The target is a YARHG domain-containing protein from Cyanophyceae.

Target sequence: MGYGWLSQRRITEAELDGRNALSLDLLRNAVFARHGRRFVNSTLQDYFNSQPWYTPRYNPEQFPARLLTPIERHNVDTILRYQERTGQRYF

Starting nanobody, numbered sequentially along the chain: QVQLVESGGGLVQAGGSLRLSCAASGFTLSDYSSYWYRQAPGKEREWVAAILRSDGATRYADSVKGRFTISRDNAKNTVYLQMNSLKPEDTAVYYCNVFRYVRAYIDINYWGQGTQVTVSA

All structures and binding effects here are computed rather than measured, so they may be mistaken.

The first trial makes Phe99→Leu + Arg100→Lys in the binder's CDR3. Phe99 rests against the target's Leu80, Glu84 and Arg89, while Arg100 only grazes Glu84. The pair is predicted to weaken binding, so the starting design remains the incumbent, the best design so far. The variant cannot be placed reliably. Leucine may be a poor substitute for a flat ring here, though either mutation could be responsible.

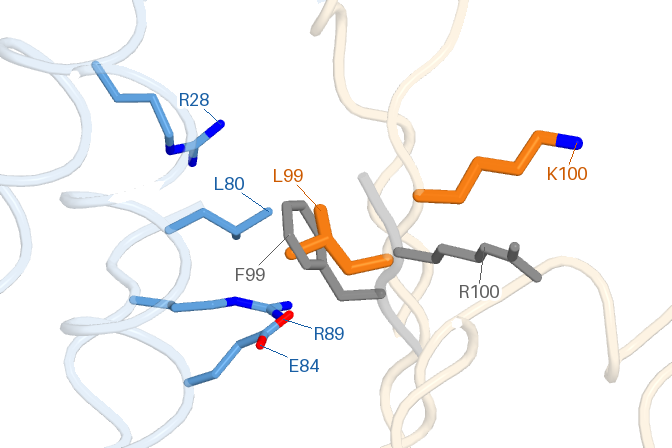
Phe99→Leu + Arg100→Lys near the target's Leu80, Glu84 and Arg89, with old side chains in gray, new ones in orange and target residues in blue. Each close-up shows one of several predicted models, with close polar atoms joined by dashes; the text follows the consensus of the predictions, so the two can differ.

Trial 2 combines Ser54→Arg in CDR2 with Ala104→Asn in CDR3. Ser54 has no lasting contact, and Ala104 touches the target's Arg73. The variant comes out far ahead in the prediction and becomes the incumbent. Asn104 hydrogen-bonds to Arg73's backbone and lies against Arg73 and Val76, while Arg54 finds no regular partner. The binder's Arg59, Tyr101 and Ile106 also gain contacts with Arg85, Glu84 and Leu80, respectively. An amide offers a bond that alanine's methyl cannot, which may help, but the two mutations share the credit.

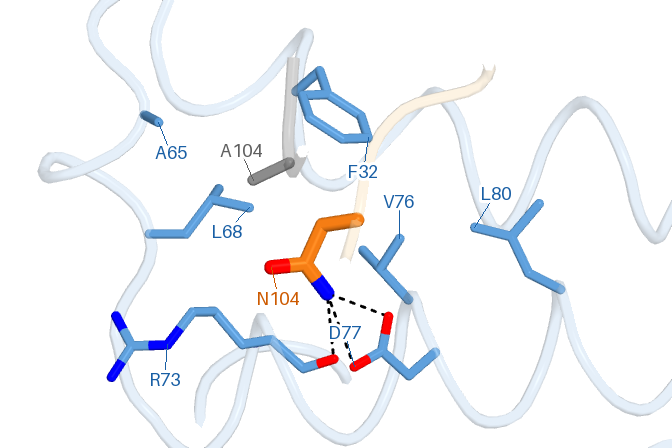
Ala104→Asn with the target's Arg73, Val76 and Asp77.

Trial 3 makes Ser33→Asn in CDR1 + Tyr101→Asp in CDR3. Ser33 hydrogen-bonds to the target's Glu84, and Tyr101 lies against Leu80 and Glu84. The predicted effect is negative. Asn33 keeps the bond, and Asp101 still touches Leu80 while forming a salt bridge with Arg28. However, the binder shifts, gaining contacts through Tyr105 and Asp107 but losing hydrogen bonds from Tyr35 and Arg59 to the target's backbone. The new charge pairing apparently does not repay the lost ring and bonds.

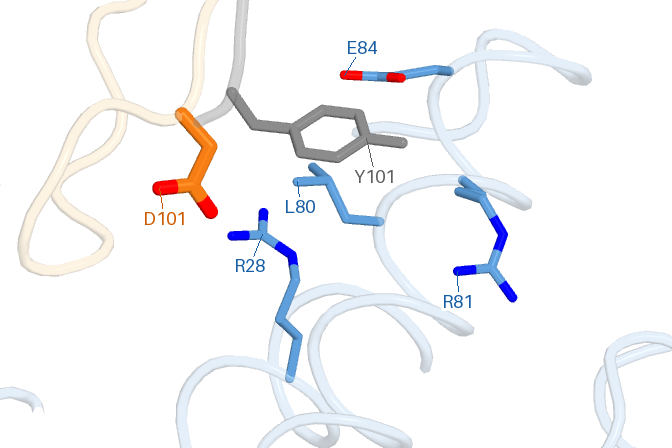
Tyr101→Asp with the target's Arg28, Leu80 and Glu84.

Trial 4 is Phe99→Gln alone, at a ring that in the incumbent leans on the target's Arg89. It scores far below the incumbent, and its position on the target is uncertain. A flexible, polar amide probably cannot replace the broad face that an aromatic ring presents to arginine.

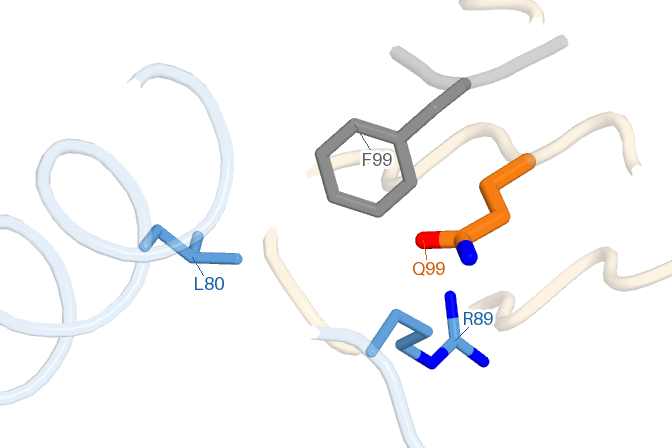
Phe99→Gln beside the target's Leu80 and Arg89.

Trial 5 makes Arg103→Pro + Asn104→Asp in CDR3. Arg103 brushes the target's Asp77 and Leu80, while Asn104 bonds to Arg73's backbone and touches Val76. Binding is predicted to weaken greatly, and no dependable bound structure emerges. Proline may constrain the loop, and aspartate lacks the hydrogen-bond donor of asparagine's side chain. Either could matter.

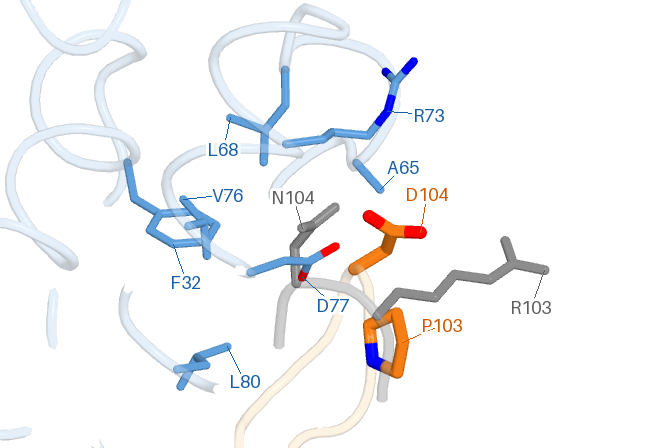
Arg103→Pro + Asn104→Asp laid onto the incumbent's pose, near the target's Arg73, Val76, Asp77 and Leu80.

Trial 6 pairs Arg59→Gln in CDR2 with Tyr105→His in CDR3. Arg59 lies against the target's Arg85 and bonds to its backbone despite their like charges. Tyr105 lightly touches Phe32, Ala65 and Leu68's helical neighbour across the site, Leu80. The pair comes out far behind in the prediction, with no trustworthy placement. Both replacements are smaller, so lost reach is a possible cause.

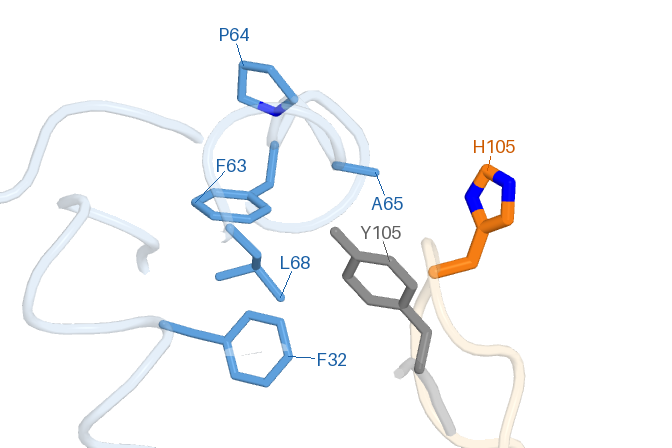
Tyr105→His laid onto the incumbent's pose, near the target's Phe32, Ala65 and Leu68.

Trial 7 makes Asp107→Glu, at a CDR3 residue with no consistent target contact. It is predicted to strengthen binding greatly and becomes the incumbent. Glu107 only skims the target's Arg28, Asn29 and Arg37, but the binder shifts. Tyr101 now hydrogen-bonds to Arg28 and settles against it and Phe32, while Ser33 and Tyr35 lose their bonds to Glu84. One extra methylene may let the acid approach the arginines, with much of the benefit perhaps coming from the reseated Tyr101.

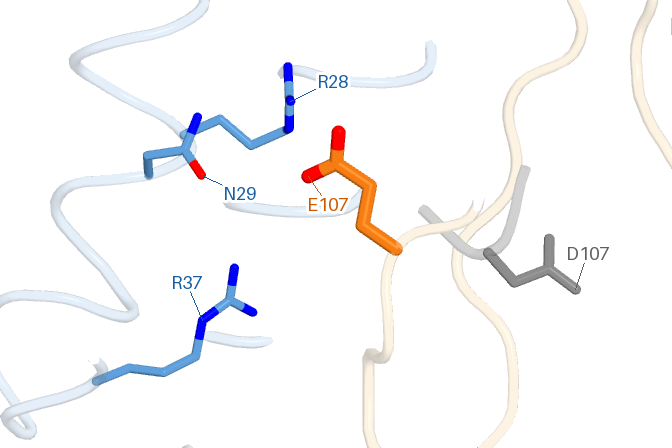
Asp107→Glu with the target's Arg28, Asn29 and Arg37.

Trial 8 makes Phe99→Asp, where the ring now contacts the target's Leu80 and Arg89. The predicted effect is strongly negative, and the variant has no well-defined binding mode. An acid might seem a natural partner for Arg89, but it is short and costly to strip of water beside a leucine. Aromatic packing seems to matter more here than opposite charge.

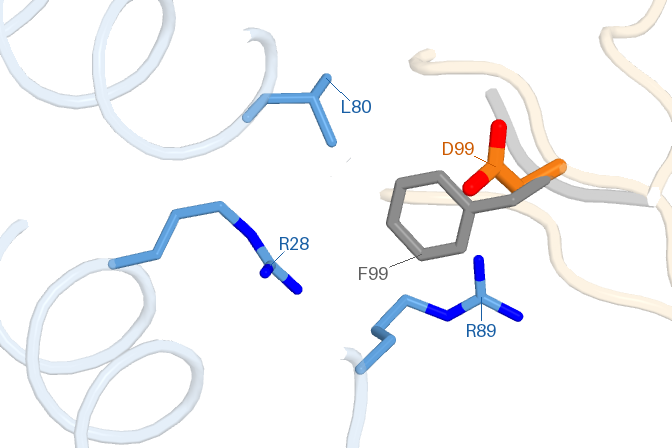
Phe99→Asp laid onto the incumbent's pose, with the target's Arg28, Leu80 and Arg89.

Trial 9 is Tyr101→Asn. The tyrosine hydrogen-bonds to the target's Arg28 and nestles among Arg28, Phe32, Val76 and Leu80. The variant scores below the incumbent. Asn101 retains only Leu80, although the binder's Tyr37 and Asn109 gain bonds to Arg89, and Tyr105 gains one to Asp77. Like aspartate earlier, asparagine is probably too small and polar to cover this largely hydrophobic patch.

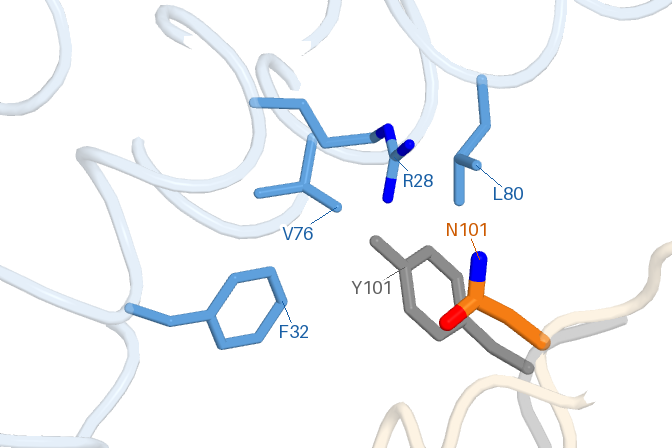
Tyr101→Asn among the target's Arg28, Phe32, Val76 and Leu80.

Trial 10 combines Tyr35→Ser in CDR1 with Asn109→Ser in CDR3. Tyr35 grazes the target's Glu84 and Arg89, and Asn109 bonds to the backbone of Phe91. Together they are predicted to weaken binding sharply. Ser109 preserves the bond, but Ser35 loses touch with the target. Despite some new contacts elsewhere, the binder's Tyr101 leaves Phe32 and Tyr105 leaves Arg73. Tyr35 may help support CDR3, though this pair cannot establish that.

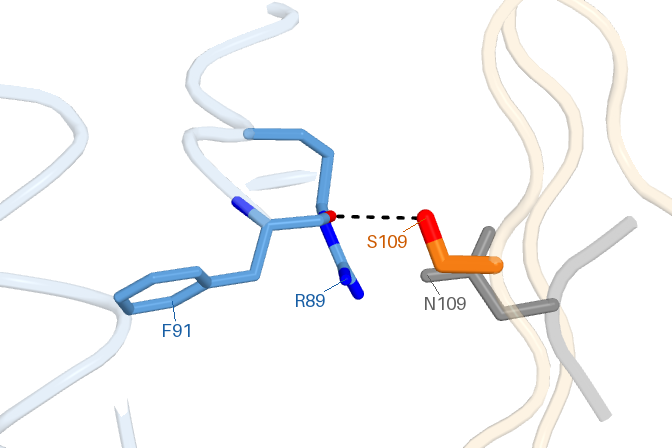
Asn109→Ser beside the target's Arg89 and Phe91.

Trial 11 makes Asn97→Glu + Tyr105→Arg in CDR3. Asn97 hydrogen-bonds to the target's Arg89, and Tyr105 sits against Phe32, Leu68, Arg73 and Val76. The prediction puts the variant far behind, without a credible bound arrangement. Arg105 would bring positive charge into a mostly nonpolar patch beside Arg73, and Glu97 might fit poorly where a shorter, neutral amide sat. Their effects cannot be separated.

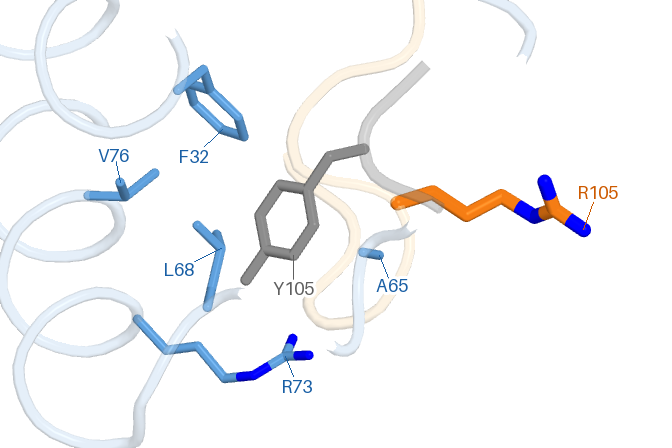
Tyr105→Arg near the target's Phe32, Leu68, Arg73 and Val76.

Trial 12 makes Leu52→Ile + Thr58→Ser in CDR2. Leu52 touches the target's Glu84, while Thr58 has no persistent contact. The predicted effect is positive, and this design becomes the incumbent. Ile52 still touches Glu84, and Ser58 remains unengaged. The binder's Arg54 now lies against Arg81, despite their like charges, and framework Trp111 meets Phe91. The mutated residues' own contacts do not explain the gain, which may reflect a subtle adjustment of the loop.

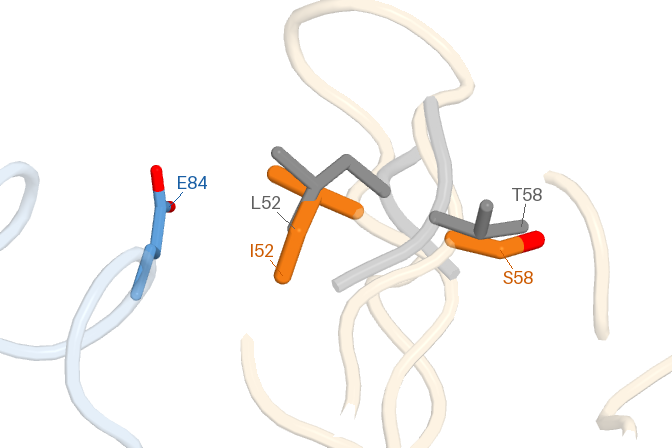
Leu52→Ile + Thr58→Ser with the target's Glu84.

Trial 13 pairs Arg59→Lys with Phe99→Trp. Arg59 rests on the target's Arg85, and Phe99 on Leu80 and Arg89. The variant comes out behind in the prediction. Trp99 keeps both partners and adds Arg28, Gln83 and Glu84, but Lys59 only brushes Arg85, and the binder's Trp111 loses Phe91. More contacts need not mean a better fit: the larger ring may displace its neighbours, or lysine may be a poor stand-in for arginine's flat head group.

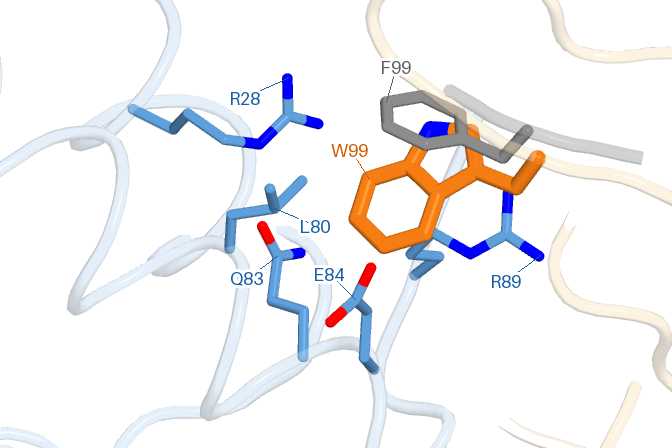
Phe99→Trp among the target's Arg28, Leu80, Gln83, Glu84 and Arg89.

Trial 14 is Tyr105→Pro, replacing a ring that contacts the target's Phe32, Leu68 and Arg73. It scores far below the incumbent. Pro105 touches Phe32, Arg37 and Phe63, and its backbone bonds to Arg37. Yet the binder's Tyr101 loses its hold on Arg28, Arg54 loses a salt bridge with Asp77, and Arg103 approaches the like-charged Arg73. Proline probably both removes useful aromatic surface and reshapes the loop.

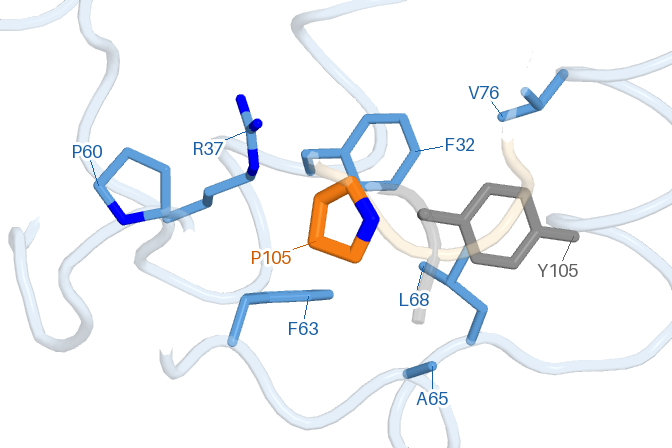
Tyr105→Pro with the target's Phe32, Arg37, Phe63 and Leu68.

Trial 15 makes Tyr35→Leu + Arg59→Tyr. Tyr35 lightly touches the target's Glu84 and Arg89, and Arg59 lies against Arg85. Binding is predicted to weaken. Leu35 skims only Arg89, while Tyr59 maintains the Arg85 contact. The binder's Ser33 and Asn109 gain hydrogen bonds, but Tyr37 loses its bond to Gly87's backbone and Trp111 loses Phe91. These framework losses may outweigh any relief from removing a like charge.

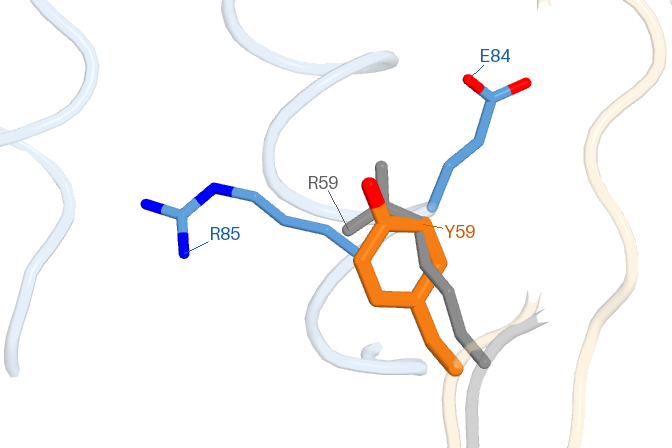
Arg59→Tyr beside the target's Glu84 and Arg85.

Trial 16 combines Tyr35→Asn with Phe99→His. Tyr35 has its light contacts with the target's Glu84 and Arg89, and Phe99 spans Leu80 and Arg89. The predicted effect is large and negative. Asn35 makes no lasting contact, and His99 keeps Arg89 but loses Leu80. Histidine's smaller, more polar ring may serve only the arginine, though losing Tyr35 could also contribute.

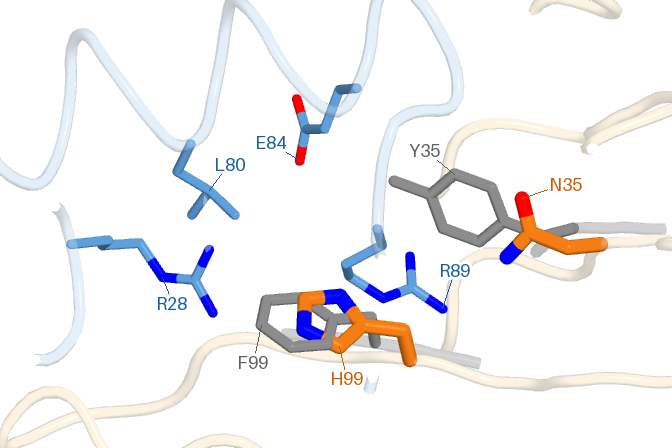
Tyr35→Asn + Phe99→His near the target's Leu80, Glu84 and Arg89.

The best design overall is the incumbent from trial 12, carrying Leu52→Ile + Ser54→Arg + Thr58→Ser + Ala104→Asn + Asp107→Glu. It comes out far ahead of the start in the prediction, and its interface is modelled with confidence.

Final sequence: QVQLVESGGGLVQAGGSLRLSCAASGFTLSDYSSYWYRQAPGKEREWVAAIIRRDGASRYADSVKGRFTISRDNAKNTVYLQMNSLKPEDTAVYYCNVFRYVRNYIEINYWGQGTQVTVSA

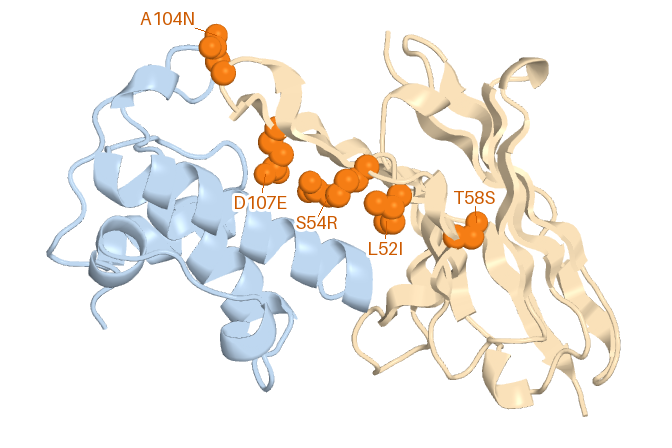
The whole final complex, with the target in pale blue, the binder in pale orange and side chains that differ from the start as orange spheres.

Against this target, the predictions favor three aromatic residues in the binder's CDR3: Phe99 across the target's Leu80 and Arg89, Tyr101 against Arg28, Phe32, Val76 and Leu80, and Tyr105 against Phe32, Leu68 and Arg73. Single mutations support keeping each. They also favor glutamate over aspartate at 107, which in the final model forms a salt bridge with the target's Arg28.

Around this core, the favored design uses small amides, with Asn97 bonding to the target's Arg89 and Asn109 to Phe91's backbone. In CDR2, Arg54 forms salt bridges with Asp77 and Glu84, Ile52 touches Glu84, and Arg59 rests on Arg85. Framework residues Tyr37, Arg45, Trp47 and Trp111 hold the target's stretch from Thr86 to Phe91. Tyr35, Arg59 and Asn104 appear worth keeping, although they were only changed alongside other residues and Asn104 is not among the final model's contacts.

The predictions disfavor small polar or charged replacements for the three rings, even acids next to the target's arginines, and proline at 105. A new salt bridge or extra contact seems of little value if it comes at the cost of the aromatic core or the framework's hold.